Antibody Fv variants against a ChrR-like cupin domain

The target was a ChrR-like cupin domain-containing protein from a Deltaproteobacteria bacterium, possibly a single domain of the full protein. The site was a patch of strands and adjoining loops, with charged side chains, hydrophobic side chains and exposed backbone.

Target sequence: MIPYKRYGEKTNDLSWLPISKDNDCKYEVYLIKFDPGSSSNFHRHNGNEEFYVIDGELIDDDGKIFKTGDYVKFGKGSEHSSYSKIGCKLLVILYGGTNEILE

Starting Fv: VH: QVQLVQSGAEVKKPGSSVKVSCKASGYNFTNSMISWVRQAPGQGLEWMGRIMIITGSTNYAQKFQGRVTITADKSTSTAYMELSSLRSEDTAVYYCARDSLDTSDPDYGVYWGQGTTVTVSS VL: QSVLTQPPSASGTPGQRVTISCSGSSSRIFLIGVNWYQQLPGTAPKLLIYDNNKRARGVPDRFSGSKSGTSASLAISGLQSEDEADYYCAALYVSRNVEVFGGGIKLTVL

Predicted complex (target, then binder):
Amino acid sequence: MIPYKRYGEKTNDLSWLPISKDNDCKYEVYLIKFDPGSSSNFHRHNGNEEFYVIDGELIDDDGKIFKTGDYVKFGKGSEHSSYSKIGCKLLVILYGGTNEILE
Amino acid sequence: QVQLVQSGAEVKKPGSSVKVSCKASGYNFTNSMISWVRQAPGQGLEWMGRIMIITGSTNYAQKFQGRVTITADKSTSTAYMELSSLRSEDTAVYYCARDSLDTSDPDYGVYWGQGTTVTVSS
Amino acid sequence: QSVLTQPPSASGTPGQRVTISCSGSSSRIFLIGVNWYQQLPGTAPKLLIYDNNKRARGVPDRFSGSKSGTSASLAISGLQSEDEADYYCAALYVSRNVEVFGGGIKLTVL
């Protein structure tokens, strides 16, 4: 696992492991780990994002809590950030376009 | 049963540093986070920063970035906040506050220390 | 320019229901939820409500919280003289991973 960049800067509370990527098919799979008290970038999905919660808990933009064993889907055009108070680890699948960082 | 006991009042000169301690008891210190919040005379609450005890990871308010350092000692269940380059505007009561990472904790929620008065004067 | 805005004061009479408000600069400020704190004169703050509407241990059920859009509210029913205090809302600003407080509201019981 290597440090994840937040707003272009390295973080010490988010880490990820790239697993598979295909630029022609616009497809990417990775693991991401949130340390306790960490948050994700605010971003827009230009394609589909799906993830499996391997461990821990994650809260989304509308206050929904995703827990170990949950499978979650976000469609094209959605914008959000996420927070994990207790920490979590996700297997993430992106397809049909990549995420766009919003500032 | 959750208790946060802070160090005593301090009088400091401009340009010096202050380090306030916050000793915790009655809960699992490691599975928690500690925030530091200050309140100048007649003013509201101002969040300074936070430490995640288990990882040592910190987040600071932009205003204090570069002047504040928050640390913890797991062996003594004590958190510390150090503020450097003190100015008269830093005169305030400084509070530590604890939040639990254990959602099953019957004492889940934020608990505050008694406060530490820091006076910065020439 | 405050991320959380509260009116400076509010008042009520004993027995009445009062509502104390907190306005966010955007709906994202309330992503994780809102905490409410009571601060009696000369004392440390005390948690009343967490996660929008959950009462902290030992807080009477006449205190209640709610959230809608960019607004959060603390309601106090059956107002008592000991409820005279400063009240603060607080929320996690997720994209910056920092906590923010409202400016506080002084509640006077007449």

Numbering is sequential along each chain and follows no antibody scheme. All structures and shifts in binding were computed, and none was measured.

In the starting model, VH M33, D99, S100, L101 and Y108 gathered around target K85, while VH M52 lay against target P36 and G37. VL spanned a surface that included target S39, F42, I59, D61 and Y83. Each round was compared with the parent sequence, meaning the best design up to that point.

Round 1. The predicted binding outcome for VL V94H, relative to the parent sequence, was a loss. This CDR-L3 valine had rested against target S81 and Y83 while its backbone hydrogen-bonded to target S39. The histidine variant could not be placed reliably, so a poor fit for the larger, more polar ring was only an inference. Valine stayed.

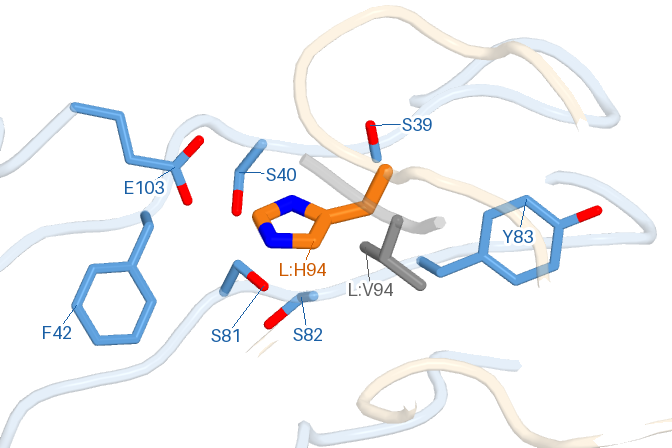
VL V94H, with the old side chain in gray, the new one in orange and target residues, including S39, S81 and Y83, in blue. These views use one predicted model apiece and draw its polar contacts as dashes; the description keeps to bonds found in a majority of the models.

Round 2. In simulations of the complex, the VH L101W variant was predicted to bind less favorably than the parent sequence. The CDR-H3 leucine had lain against target K85, whose long carbon chain offers a nonpolar surface. No dependable pose emerged with tryptophan, perhaps because the indole crowded this spot, and the change was dropped.

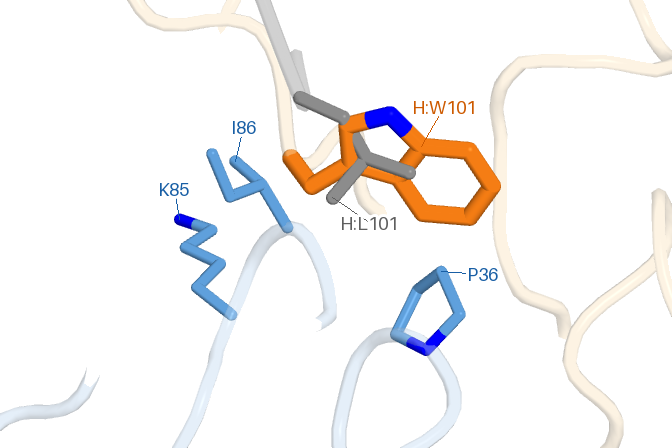
VH L101W beside target P36, K85 and I86.

Round 3. For VH T103Y, the verdict was improved predicted binding. The CDR-H3 threonine had made no consistent contact with the target, whereas tyrosine reached target E57 and I86. Its longer, flat side chain probably bridged a gap and buried extra surface. The change was carried into the parent sequence.

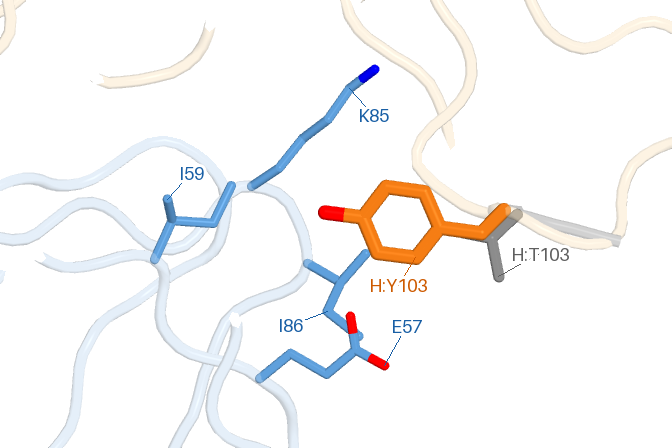
VH T103Y with target E57, I59, K85 and I86.

Round 4. Together, VH T55Y, VL I32Y and VL S95D gave a large loss in predicted binding against the parent sequence. VH T55 had only grazed target D35, VL I32 had sat against target I59 and Y83, and VL S95 had hydrogen-bonded to target Y7 and E103. The variant's placement was uncertain. Crowding at VL 32 or repulsion between the new aspartate and target E103 was plausible, but neither was isolated. None of the changes was kept.

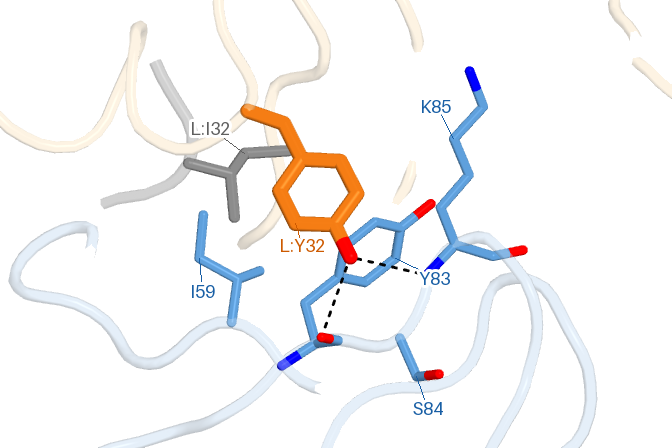
VL I32Y near target I59 and Y83.

Round 5. The VH L101I variant was modelled to bind about as favorably as the parent sequence. Isoleucine traded leucine's contact with target K85 for one with target P36, and VH T55 settled against target D35. The exchanges appeared to balance, suggesting that the position tolerated another aliphatic residue of the same size. Leucine was retained.

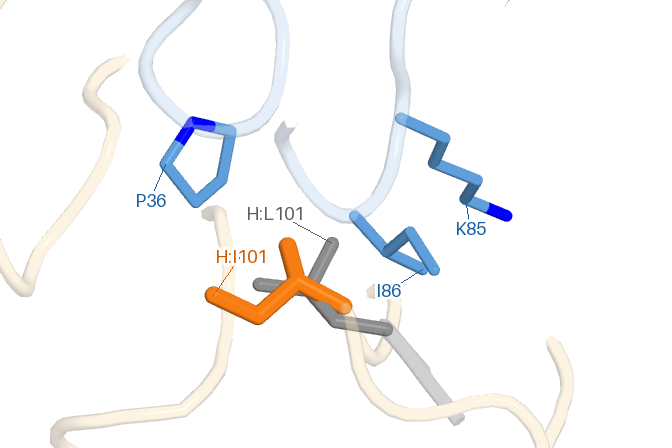
VH L101I with target P36, K85 and I86.

Round 6. The verdict on VH Y103M, VL V94L and VL R96Y was greatly worsened predicted binding. The set removed the ring that met target E57 and I86, enlarged the valine beside target S81 and Y83, and replaced an arginine that had brushed target Y7 and E103. No trustworthy pose was obtained. Rounds 1 and 3 made the first two changes reasonable suspects without proving either responsible, and the set was discarded.

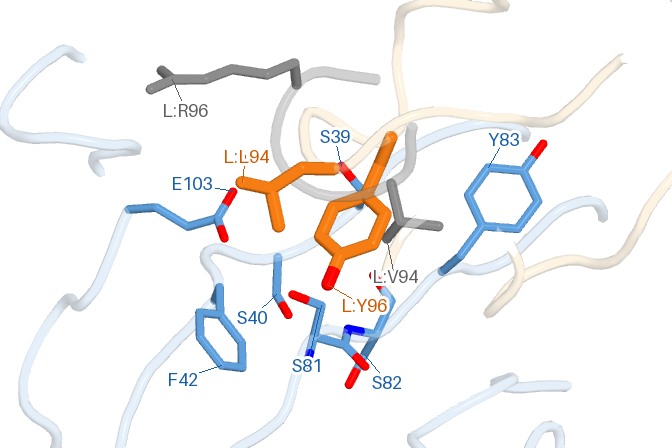
VL V94L and R96Y laid onto the parent's pose, near target S39, S81, Y83 and E103.

Round 7. The computed outcome for VH M52E, S57Q and S100R was a large loss against the parent sequence. VH M52 had covered target P36 and G37, while VH S57 and S100 had lightly touched target D13 and K85, respectively. The variant lacked a reliable pose. Glutamate may have suited the nonpolar proline surface poorly, and arginine may have been repelled by the lysine. The parent sequence stood.

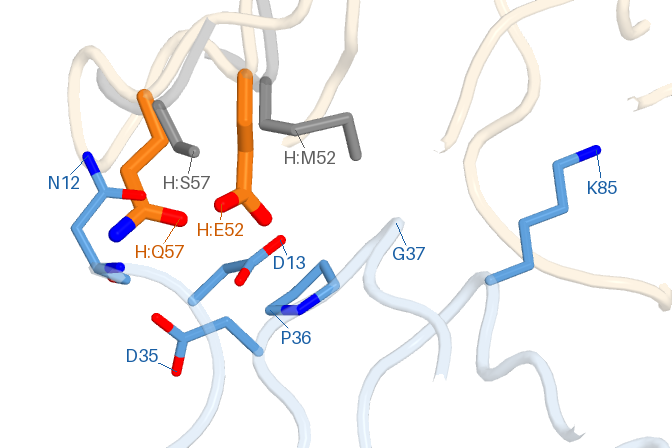
VH M52E and S57Q superposed on the parent's pose, with target D13, P36 and G37.

Round 8. From the simulations, the VL L92T variant was expected to bind far less favorably than the parent sequence. The CDR-L3 leucine had leaned on target Y83, and with threonine the complex was poorly defined. A shorter, polar side chain presumably could not cover the aromatic ring in the same way. Leucine stayed.

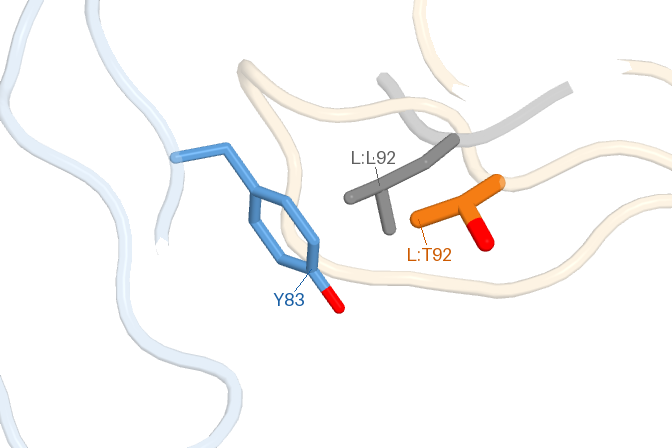
VL L92T next to target Y83.

Round 9. Predicted binding for VH D99Y was much worse than for the parent sequence. The CDR-H3 aspartate had formed a salt bridge with target K85. Tyrosine removed the charge and added bulk, either of which might have explained why no convincing pose was found. The change was rejected.

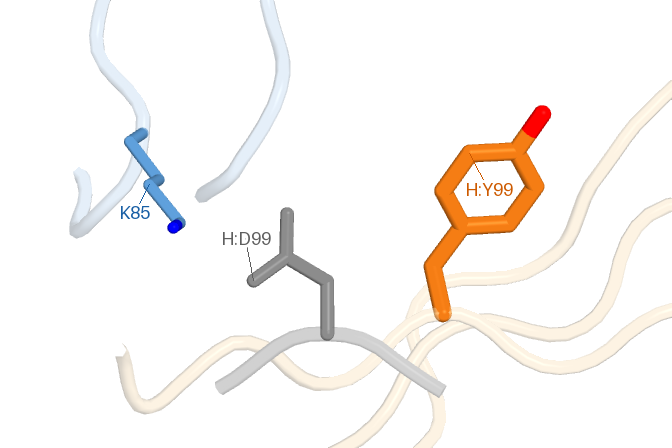
VH D99Y and target K85.

Round 10. The predicted outcome for VH D99Q, compared with the parent sequence, was a large loss. Glutamine can hydrogen-bond but cannot replace the salt bridge to target K85, and the variant had no well-defined placement. With both an aromatic and a flexible polar replacement faring badly, the short, negatively charged side chain seemed to be what mattered. Aspartate remained.

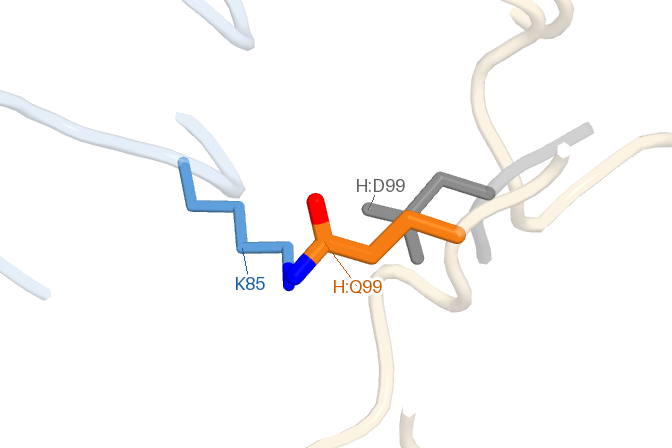
VH D99Q and target K85.

Round 11. In the simulated complex, the VH L101Y variant was predicted to bind far less favorably than the parent sequence. Leucine's contact with target K85 gave way to an uncertain pose. Taken with tryptophan and isoleucine, this suggested room for a medium aliphatic side chain but not for a large aromatic one. The change was not kept.

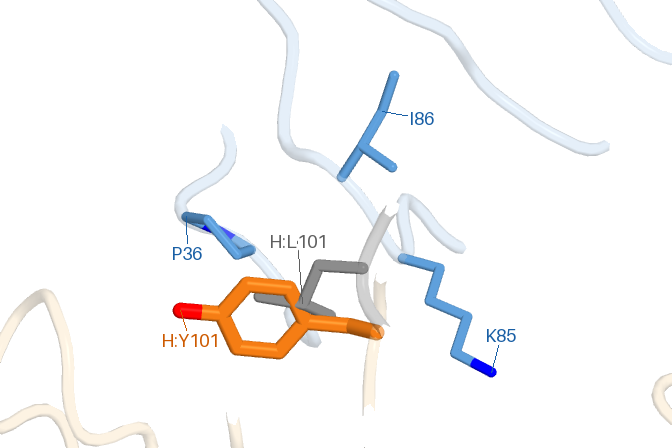
VH L101Y among target P36, K85 and I86.

Round 12. For VH R50L, VH S57Y and VL R96Y, the verdict was sharply worsened predicted binding. VH R50 had hydrogen-bonded to the backbone of target G37, whereas VH S57 and VL R96 had only skimmed the target. Leucine's side chain cannot make that bond, a likely cost, although the two tyrosines could also have interfered. The variant could not be positioned with confidence and was set aside.

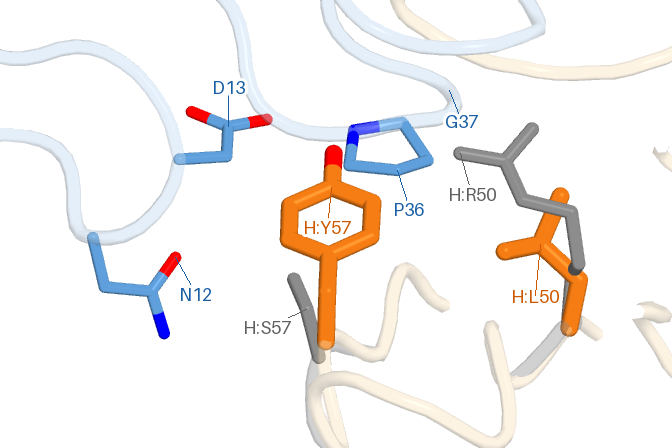
VH S57Y and R50L laid onto the parent's pose, near target N12, D13, P36 and G37.

Round 13. The computed binding outcome for VL F30G was a gain over the parent sequence. The CDR-L1 phenylalanine had had no stable target contact, and glycine only just reached target D61. VL V94 picked up a contact with target D61 as VL L31 lost its own, and VL S95 lost its hydrogen bond to target E103. These contacts did not clearly explain the gain, though removing an unused ring may have let the loops settle differently. The change was carried forward.

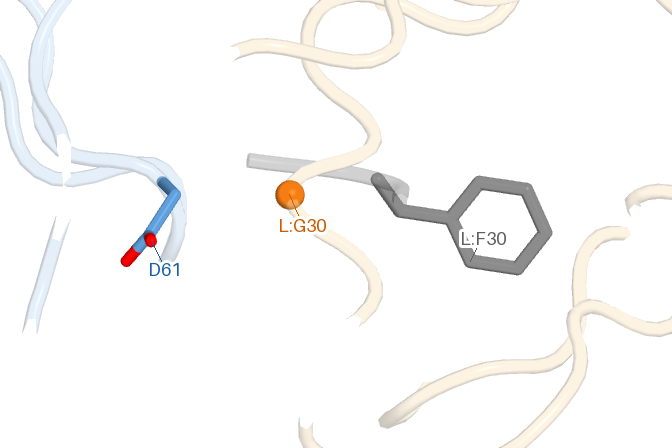
VL F30G near target D61, with the old binder laid onto the new pose.

Round 14. In simulations, the VH G109N variant was computed to bind less favorably than the parent sequence. Neither residue contacted the target consistently, so the interface offered no explanation. An effect on the shape of CDR-H3 was possible. Glycine was retained.

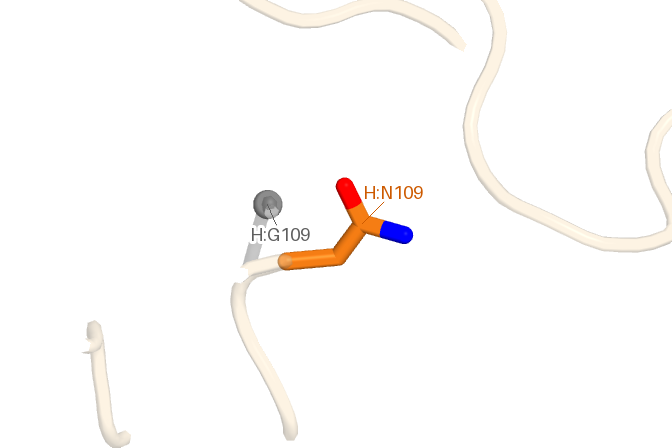
VH G109N, with no target residue close enough to be drawn.

Round 15. The verdict on VH T55R, VL L92I and VL N97T was far poorer predicted binding. VH R55 formed a salt bridge with target D35, which threonine had merely grazed, but also approached the positive charge of target K33. VL I92 still met target Y83. VL T97 hydrogen-bonded to target S39 but gave up asparagine's bond to the target G37 backbone, and VL V94 lost touch with target D61. Repulsion and the missing backbone bond may have outweighed the new interactions, though the effects could not be separated. All three changes were dropped.

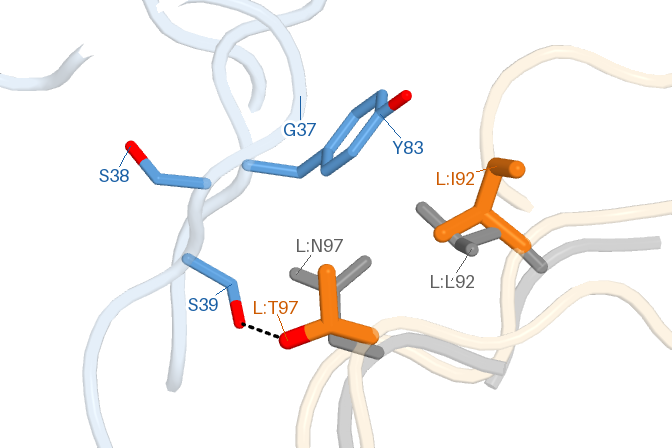
VL N97T and L92I with target G37, S38, S39 and Y83.

Round 16. Against the parent sequence, the predicted outcome for VH M52V, T55I and G109D was a wash. Valine kept methionine's contact with target P36 but not G37, isoleucine sat more fully against target D35, and aspartate found no regular partner on the target. Meanwhile, VH M33 and Y108 lost their interactions with target K85. Gains and losses may have cancelled, so no single change could be called neutral. The parent sequence was unchanged.

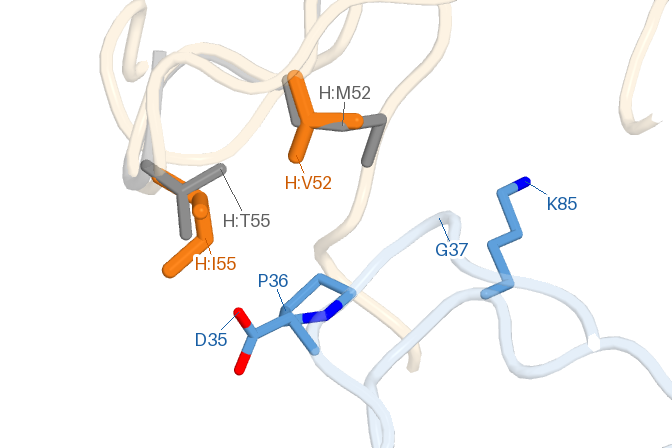
VH M52V and T55I beside target D35, P36, G37 and K85.

Round 17. The VL N97Y variant was modelled to bind far less favorably than the parent sequence. Asparagine had hydrogen-bonded to the backbone of target G37 and nestled against target S39, while tyrosine yielded no credible pose. Its ring was probably too large to reproduce that close bond, which threonine had also lost in round 15. Asparagine stayed.

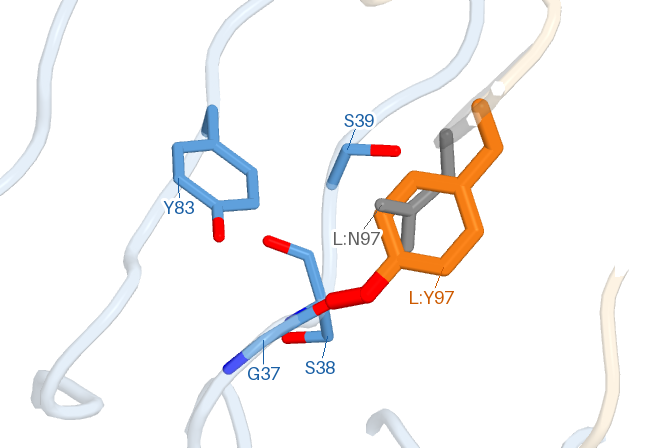
VL N97Y near target G37, S38, S39 and Y83.

Round 18. For VH M52T, VL G30K and VL I32L, the verdict was improved predicted binding. VH T52 held target P36 but no longer reached G37, and VH T55 came to rest against target D35. VL K30 made fuller contact with target D61 than glycine had, while VL L32 preserved isoleucine's contacts with target I59 and D61. Lysine plausibly suited this acidic stretch, although no salt bridge was seen and no change could be credited alone. All three were kept.

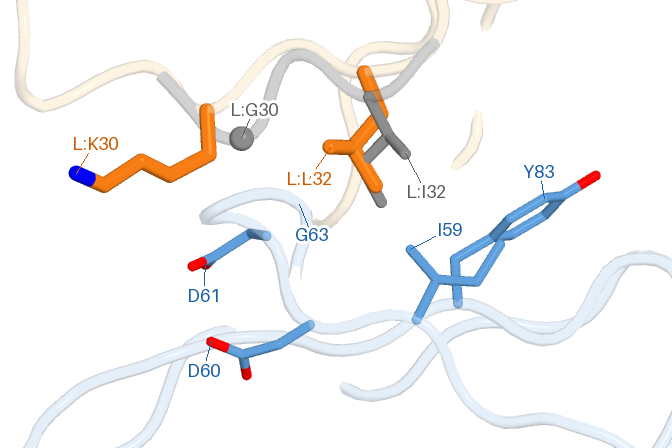
VL I32L and G30K with target I59, D60, D61 and Y83.

The round 18 variant was the best overall. It differed from the start by VH M52T, VH T103Y, VL F30K and VL I32L, ranked far above it in predicted binding, and had a confidently modelled interface.

Final Fv: VH: QVQLVQSGAEVKKPGSSVKVSCKASGYNFTNSMISWVRQAPGQGLEWMGRITIITGSTNYAQKFQGRVTITADKSTSTAYMELSSLRSEDTAVYYCARDSLDYSDPDYGVYWGQGTTVTVSS VL: QSVLTQPPSASGTPGQRVTISCSGSSSRIKLLGVNWYQQLPGTAPKLLIYDNNKRARGVPDRFSGSKSGTSASLAISGLQSEDEADYYCAALYVSRNVEVFGGGIKLTVL

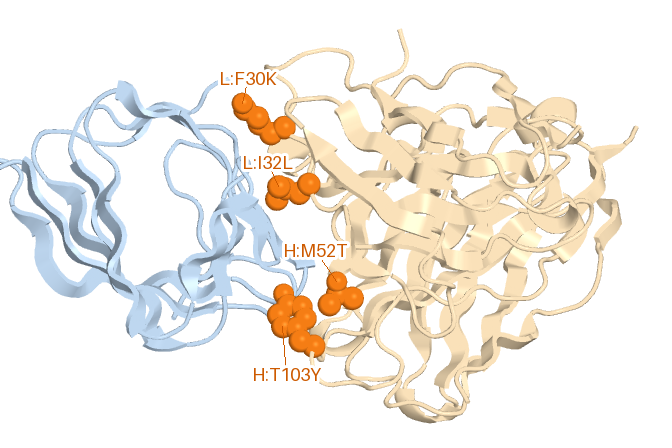
The whole final complex, with the target in pale blue, the binder in pale orange and side chains that differ from the start as orange spheres.

On VH, the predictions favored surrounding target K85, with aspartate at 99 for the salt bridge and a medium aliphatic residue at 101. VH M33 and Y108 also met that lysine but were never varied. Tyrosine at VH 103 extended the interface to target E57 and I86, while smaller residues than methionine at VH 52 could still cover target P36.

On VL, they favored leucine at 92 against target Y83, compact valine at 94 beside target S39 and S81, and an aliphatic residue at 32 against target I59. Near target D61, designs with glycine or lysine at VL 30 ranked above those with phenylalanine. The best design also kept VL N97 and VH R50 as hydrogen-bond partners for the target G37 backbone.

The predictions disfavored large aromatics at VH 101 and VL 97, neutral replacements for VH D99, histidine at VL 94, threonine at VL 92 and asparagine at VH 109. Placing like charges near target K33, K85 or E103 also looked unfavorable, though that evidence came only from combined changes.